The binder covers a patch of strands and loops on a plastocyanin-like domain-containing protein, where hydrophobic side chains lie among threonines and acidic residues. It is a nanobody, and each variant makes swaps in the best design so far, called the template. All structures and outcomes here are computed predictions, untested by experiment.

Target: MFGRLTSPLRSLGFVALAISLFSFEGNTRLQWNLQNDSSEAVYVVHKAWDYSAVPPDTLSVAAGETYLLGVNDILGGNSIPWDPASFIDTLFVTSATGALCTKDWTNTENWWMVSQEERRIPSSWSHTYFFRVEDADF

Starting nanobody: QVQLQESGGGLVQPGGSLRLSCAASGSLSSDVINGWYRQAPGKQRELVAAILSEDDIIYADSVKGRFTISRDNAKNTVYLQMNSLKPEDTAVYYCTAIDLDTREQYWGQGTQVTVSS

Computed backbone of the complex, before any changes:
């Protein structure tokens, strides 16, 4: 059960500091990406929960490009999937012509993930998530 | 049932200025993305400017420094101040609103801007 999926408390900067201080317990890094597999540039508005320090400096994602939405560091090595809605507050994607993306980013089945064990002792993992948008999603 | 109505378009000489207005009727939430798009004849519609808040504003590269988007929430109206107009700015300009709470998108019917000597 992903009980930690419903609270932004896991995203506090103190969690990242605690991972550094207790490196023997390992860590899990989550990376959230928008992948533009459409034929044209798309425009993105995004916000992460409570600890977003990333301003929207890049407002367009070229066709074929991937845009980093955010990074989270979690205490403990963990190989299981995480819920994007626990870490992303807002994600709106519009096509070059202004059509709104209809693919539901809050549904974890609409993301694909690559997982990598970074270190075995202490256990450390990275999970890289991709929300892929295509022409049919507009 | 939100409706958007653009106004302020017209004919202007190169180098001139126009101010477009987009008034919303109906109930929008407090979390709205407003935008302006334009479509020139034979061209695909393109983003001109968008505003989420006073600190979160986007401009197309072709209009940066010349156009300014602003919003008066008390009047439910968004504006596009267009300065230093060029013939290539000739297009129908559409306003849009995305209500972040309902996830609904609305479009106006458009207003013509013609820049010609």
């Amino acid at each position: 059960m992903f009980g930690r999926l419903t609270s932004p408390l896991r995203s506090l900067g103190f969690v990242a500091l605690a991972i550094s201080l207790f490196s023997f317990e390992g860590n899990t890094r989550l990376q959230w990406n928008l992948q533009n597999d459409s034929s044209e540039a798309v425009y993105v508005v995004h916000k992460a929960w409570d600890y977003s320090a990333v301003p929207p400096d890049t407002l367009s994602v070229a066709a074929g490009e991937t845009y980093l939405l955010g990074v989270n560091d979690i205490l403990g090595g963990n190989s299981i999937p995480w819920d994007p809605a626990s870490f992303i507050d807002t994600l709106f994607v519009t096509s070059a012509t202004g059509a709104l993306c209809t693919k539901d980013w809050t549904n974890t089945e609409n993301w694909w993930m690559v997982s990598q064990e970074e270190r075995r002792i202490p256990s450390s993992w990275s999970h890289t998530y991709f929300f892929r948008v295509e022409d049919a999603d507009f | 049932q939100v409706q958007l109505q653009e106004s302020g378009g017209g004919l202007v000489q190169p180098g001139g200025s126009l101010r477009l207005s987009c008034a919303a009727s109906g109930s929008l939430s407090s979390d709205v993305i407003n935008g302006w798009y334009r479509q020139a004849p034979g061209k695909q519609r393109e983003l001109v400017a968008a505003i989420l808040s006073e600190d979160d504003i986007i401009y197309a590269d072709s209009v940066k420094g010349r156009f300014t988007i602003s919003r008066d929430n008390a009047k439910n109206t968004v504006y596009l101040q267009m300065n230093s107009l060029k013939p290539e700015d000739t297009a129908v300009y559409y306003c849009t609103a995305i209500d972040l709470d309902t996830r609904e998108q609305y479009w106006g019917q458009g207003t013509q801007v013609t820049v010609s000597s």

Residues are numbered sequentially along each chain, without an antibody numbering scheme. Swaps are always in the binder.

## Variant 1

Q: In CDR2, I58 rests against target L59. Does I58F make the nanobody bind better?

A: No, predicted binding is far worse. No reliable pose emerges, so contacts cannot explain why, though the ring may be too bulky.

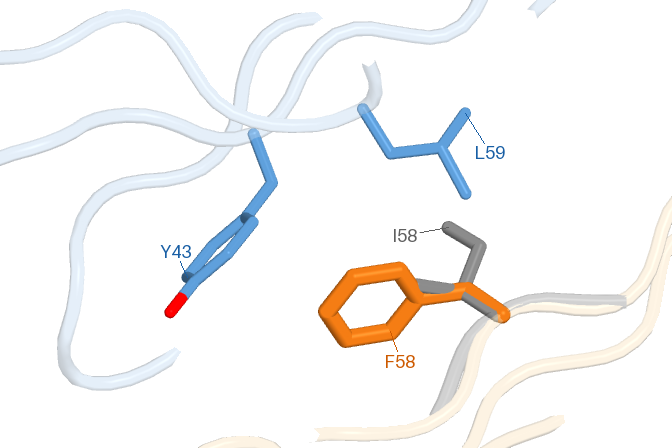
I58F overlaid on the template's pose near target Y43 and L59, with the old side chain gray, the new one orange and target residues blue. Here and below, any dashes link polar atoms that lie close in one sampled model; some don't hold up in repeat predictions, and the text doesn't count them.

## Variant 2

Q: In CDR1, I33 touches target V45. Is the I33K variant a poorer binder than the template?

A: Yes, it is predicted to be much poorer. Its placement is uncertain, but a charge probably sits badly against valine.

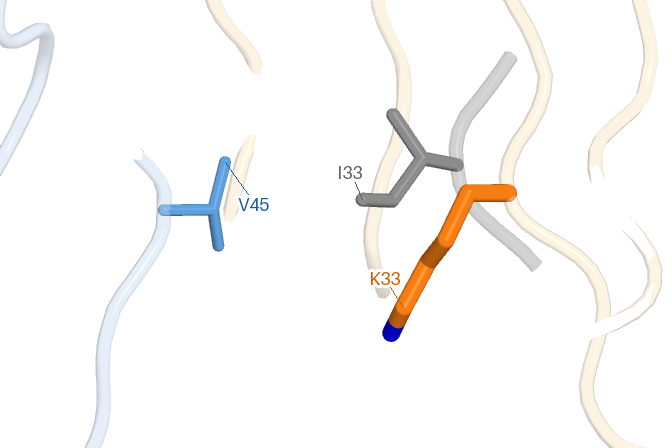
I33K beside target V45.

## Variant 3

Q: In CDR2, D56 only grazes target P56. True or false: D56S strengthens binding.

A: True, modelled binding improves, and this becomes the template. S56 hydrogen-bonds to the backbone of target T58, and binder I58 now touches that threonine too. A small, neutral side chain may let the loop settle against the strand.

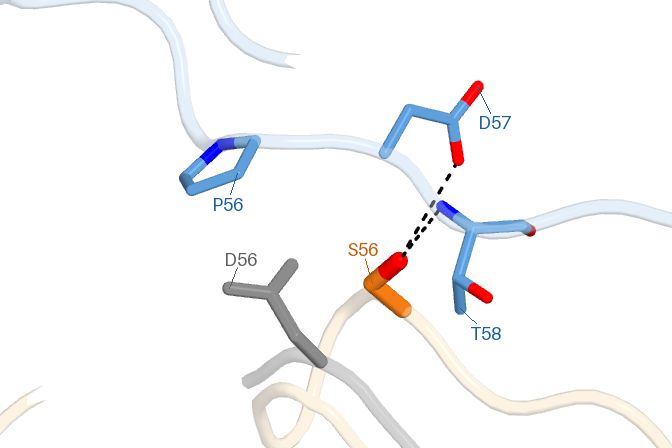
D56S with target P56, D57 and T58.

## Variant 4

Q: I33 brushes target V45 and T58, while CDR2's L52 meets target P56. CDR3's Q105 touches target L100 and hydrogen-bonds to the backbone of target G98. Do I33Y, L52M and Q105L improve binding?

A: Yes, computed binding rises sharply, and all three carry forward. Y33 packs against target V45 and T58, hydrogen-bonding to the latter, while M52 spans target V45, P56 and T58. L105 loses the backbone bond but still touches target L100, which binder I98 no longer reaches. Fuller packing around target V45 and T58 likely helps, though no swap can take individual credit.

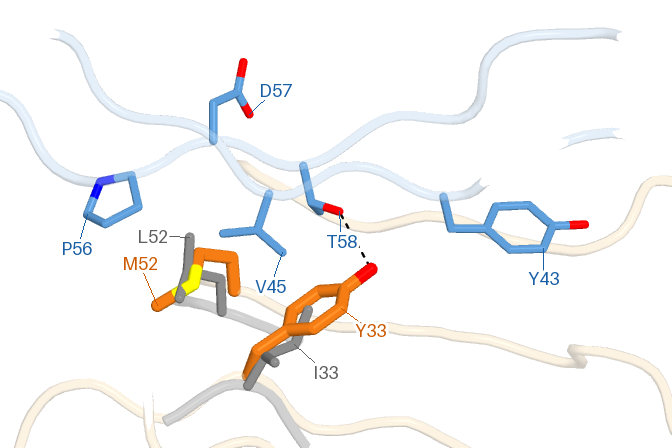
L52M and I33Y near target V45, P56 and T58.

## Variant 5

Q: Y33 sits on target V45 and T58, S56 hydrogen-bonds to target D57 and T58, and CDR2's I57 skims target T58. Is the Y33R, S56K, I57R variant a poorer binder?

A: Yes, far poorer in the prediction, with no dependable pose. Long, positive side chains may disrupt the close fit along this strand.

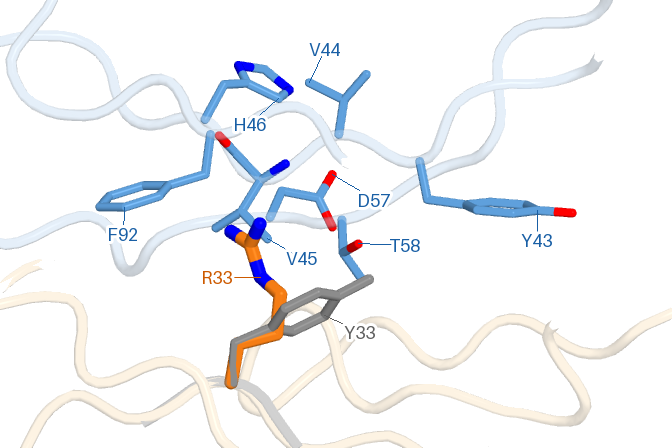
Y33R overlaid on the template's pose, near target V45, D57 and T58.

## Variant 6

Q: S56 bonds to target D57 and T58, I58 lies against target Y43, T58 and L59, and CDR3's I98 meets target F92. True or false: S56R, I58Q and I98D strengthen binding.

A: False; predicted binding is much weaker, and the binder cannot be placed with confidence. Making hydrophobic contacts polar or charged is one plausible cause.

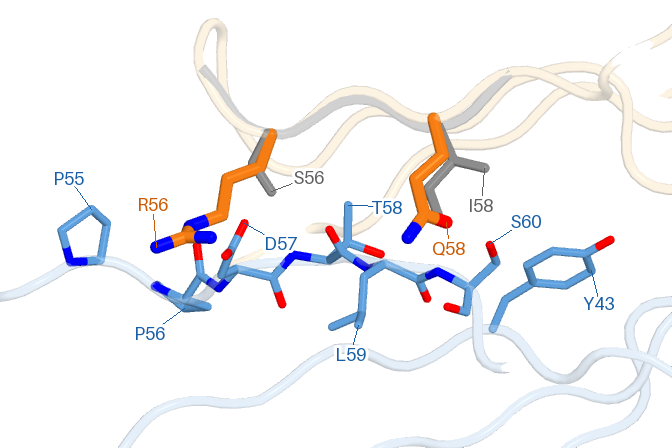
I58Q and S56R overlaid on the template's pose, near target Y43, D57, T58 and L59.

## Variant 7

Q: S56 hydrogen-bonds to target D57 and the backbone of target T58. Does S56R alone make binding better?

A: No, modelled binding falls steeply. Arginine loses those bonds and only grazes target H46 and P56. Fit seems to matter more here than offering a positive charge to target D57.

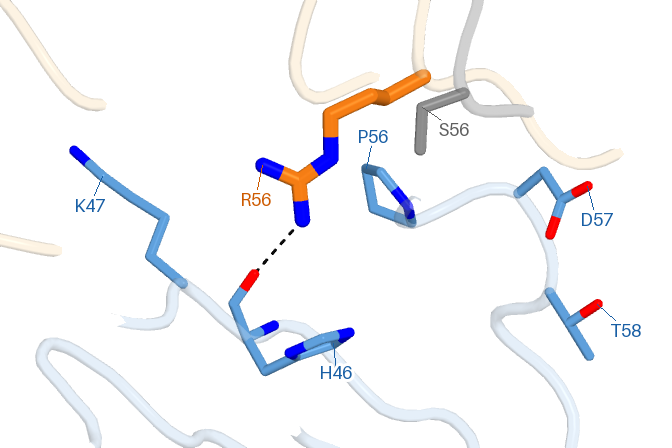
S56R with target H46, P56, D57 and T58.

## Variant 8

Q: In CDR3, I98 and R103 touch target F92, and L105 touches target L100. Is the I98L, R103S, L105Y variant a poorer binder?

A: No, it is predicted to bind better and becomes the template. L98 reaches both target F92 and L100, and S103 still meets target F92. Y105 lies against target G98 and L100, hydrogen-bonding to the glycine's backbone. The added packing and bond probably contribute, but the swaps' effects cannot be separated.

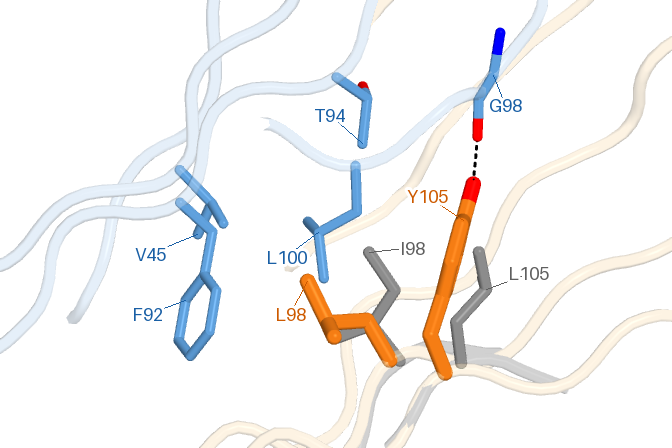
L105Y and I98L near target F92, G98 and L100.

## Variant 9

Q: M52 covers target P56 and T58, S103 meets target F92, and Y105 holds target G98 and L100. True or false: M52F, S103T and Y105S strengthen binding.

A: False; computed binding gets far weaker. F52 keeps only target P56, T103 stays on target F92, and S105 makes no lasting contact. Binder Y33 and S56 also lose their hydrogen bonds, suggesting that the interface loosens broadly.

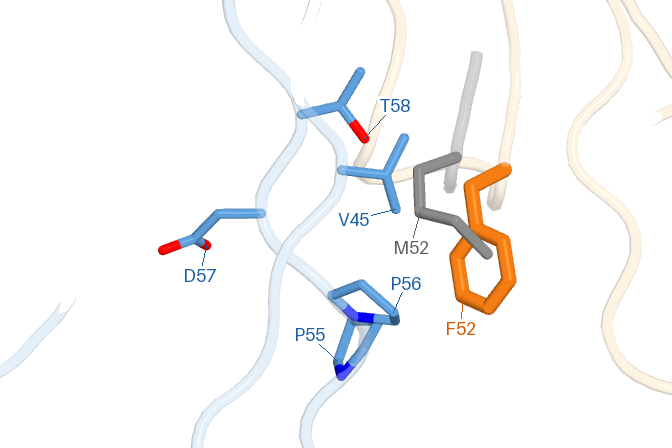
M52F beside target P56 and T58.

## Variant 10

Q: I58 contacts target Y43, T58 and L59. In CDR3, binder L100 bridges target V45, P56 and F92, and S103 shares the last. Do I58Y, L100S and S103G improve binding?

A: No, predicted binding is far worse. Y58 trades target L59 for S60, S100 retains only target F92, and G103 hardly reaches the target. Binder Y33 and M52 lose target T58, perhaps because altered packing shifts the loops.

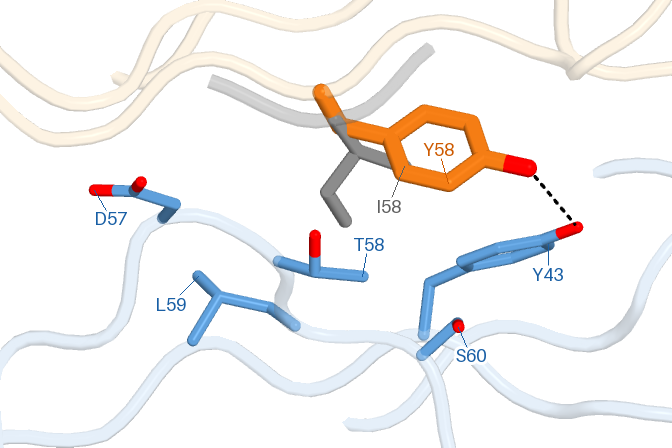
I58Y with target Y43, T58, L59 and S60.

## Variant 11

Q: Y33 engages target V45 and T58, L98 meets target F92 and L100, and Y105 covers target G98 and L100. Is the Y33S, L98V, Y105D variant a poorer binder?

A: Yes, it is expected to be far poorer. No trustworthy pose results, but these smaller side chains probably give up too much packing.

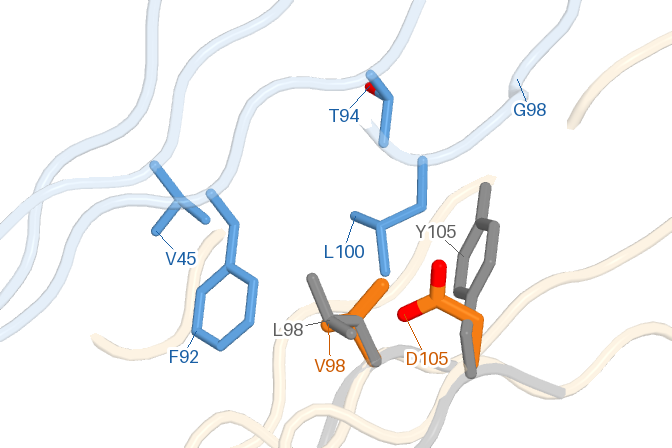
Y105D and L98V overlaid on the template's pose, near target F92, G98 and L100.

## Variant 12

Q: S56 bonds to target D57 and T58, binder L100 spans target V45, P56 and F92, and Y105 bonds to target G98. True or false: S56Y, L100I and Y105K strengthen binding.

A: False; modelled binding drops greatly, leaving the pose uncertain. Crowding at binder position 56 or a charge at 105 could be responsible.

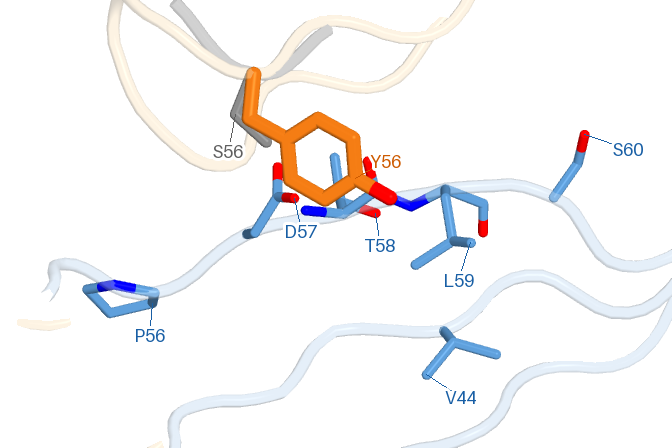
S56Y overlaid on the template's pose, near target P56, D57 and T58.

## Variant 13

Q: Y33 and S56 both hydrogen-bond to target T58, while L98 rests on target F92 and L100. Do Y33P, S56N and L98F make binding better?

A: No, predicted binding is much worse, without a convincing pose. Proline may distort CDR1, and the other replacements may be too large.

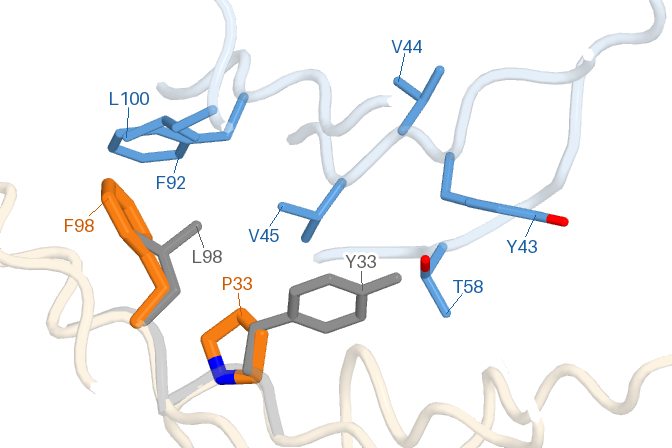
L98F and Y33P overlaid on the template's pose, near target V45, T58, F92 and L100.

## Variant 14

Q: In the current template, I58 nestles against target Y43, T58 and L59. Is the I58F variant a poorer binder in this setting?

A: Yes, it is computed to be poorer. F58 keeps only target Y43, and binder Y33, M52 and L100 each lose contacts, although binder D31 gains a salt bridge to target K47. The rigid ring seems to nudge the binder out of position.

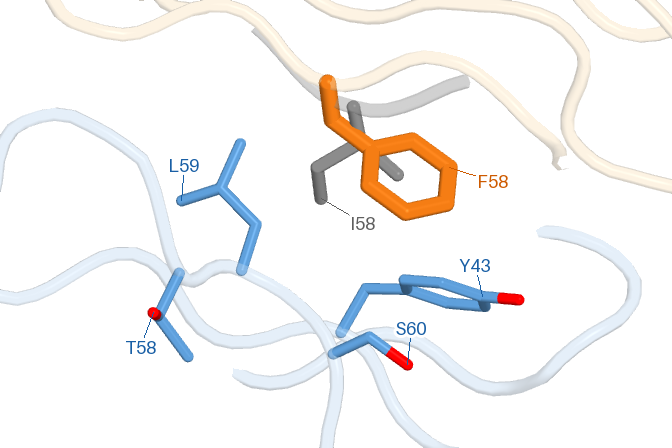
I58F with target Y43, T58, L59 and S60.

## Variant 15

Q: S56 bonds to target D57 and T58, L98 touches target F92 and L100, and Y105 bonds to target G98. True or false: S56T, L98V and Y105D strengthen binding.

A: False; predicted binding is far weaker. V98 keeps its partners, but T56 and D105 touch the target without hydrogen-bonding. Y33 loses its bond too, and binder M52 and L100 lose some packing. A salt bridge from binder D31 to target K47 apparently cannot compensate.

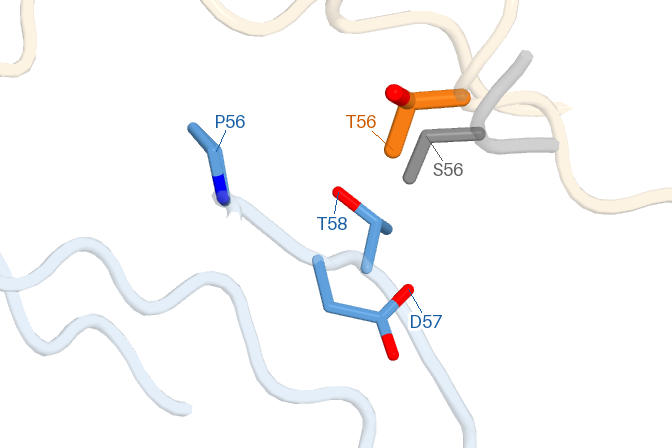
S56T beside target P56, D57 and T58.

## Variant 16

Q: Binder L100 sits among target V45, P56 and F92. Does L100E improve binding?

A: No, modelled binding is far worse. E100 keeps target F92 and forms a salt bridge with target K47, but leaves the valine and proline. Binder Y33 and M52 also lose target T58. Filling this hydrophobic patch appears more valuable than pairing charges.

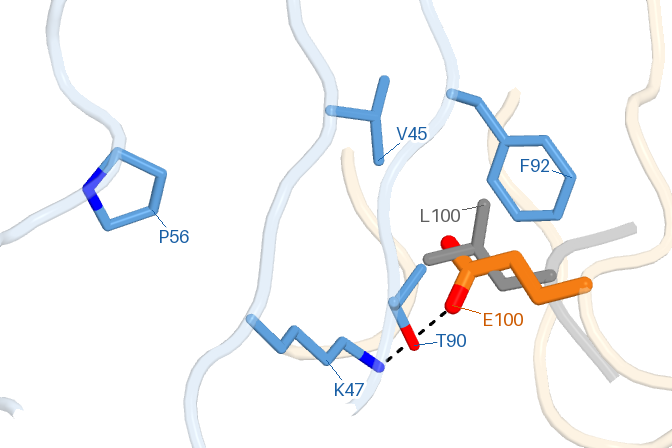
L100E with target V45, K47, P56 and F92.

## Variant 17

Q: Y33 and Y105 hydrogen-bond to target T58 and G98 respectively, and binder L100 covers target V45, P56 and F92. Is the Y33F, L100G, Y105F variant a poorer binder?

A: Yes, much poorer by prediction, and its placement is unreliable. The missing hydroxyls, the missing leucine side chain or both may be to blame.

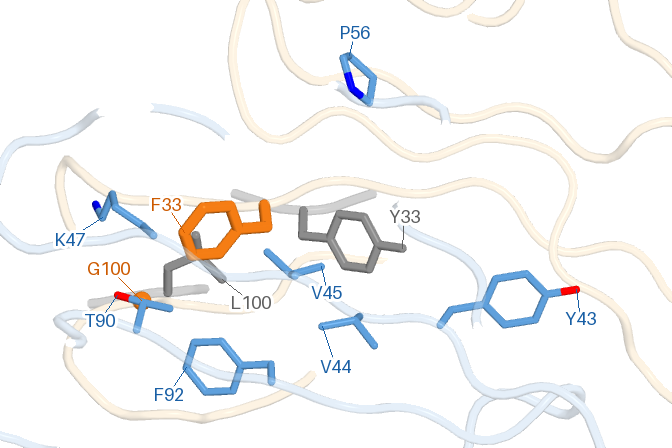
Y33F and L100G near target V45, P56 and F92.

## Variant 18

Q: Y33 lies against target V45 and T58, hydrogen-bonding to the threonine. True or false: Y33M strengthens binding.

A: False; computed binding gets weaker. M33 keeps the packing without the hydrogen bond, while binder S53 gains contact with target P55. Tyrosine's hydroxyl or ring likely adds something methionine cannot.

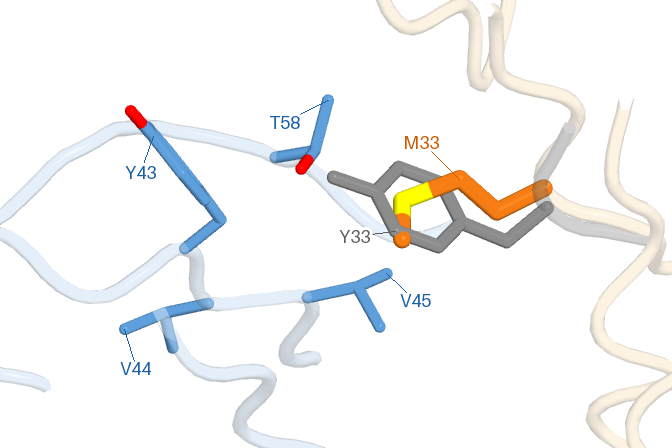
Y33M beside target V45 and T58.

## What this target wants

The best design is variant 8, which carries I33Y, L52M, D56S, I98L, R103S and Q105Y. It is predicted to bind far better than the starting nanobody, with a confidently modelled interface.

Final nanobody: QVQLQESGGGLVQPGGSLRLSCAASGSLSSDVYNGWYRQAPGKQRELVAAIMSEDSIIYADSVKGRFTISRDNAKNTVYLQMNSLKPEDTAVYYCTALDLDTSEYYWGQGTQVTVSS

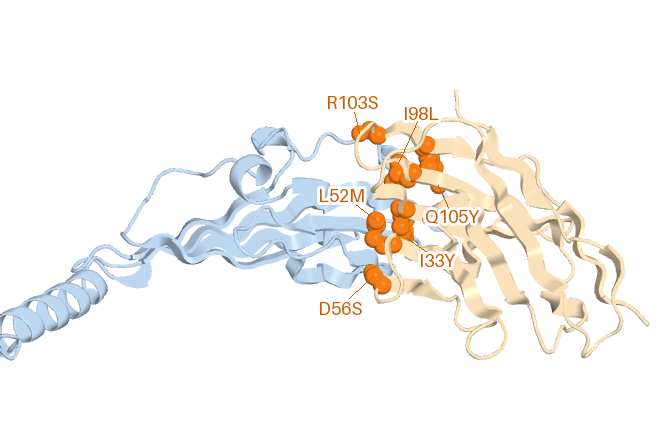
The final complex, with the target pale blue, the binder pale orange and side chains that differ from the start as orange spheres.

The predictions favor snug hydrophobic packing supported by hydrogen bonds. Around target V45, P56 and T58, that means tyrosine at binder position 33, a small serine at 56, isoleucine over an aromatic ring at 58, and leucine at 100. Methionine at 52 also fits, though it arrives only alongside other swaps.

Around target F92, G98 and L100, they favor binder L98, S103 and Y105 as a set, combining nonpolar contact with a backbone hydrogen bond. The binder's framework residues Y37, Q44, R45, L47 and W107 complete the interface, but are never varied.

The predictions argue against lysine at binder position 33, arginine at 56 and glutamate at 100. More broadly, they disfavor trading packing for a salt bridge, or disturbing the hydrogen bonds to target T58.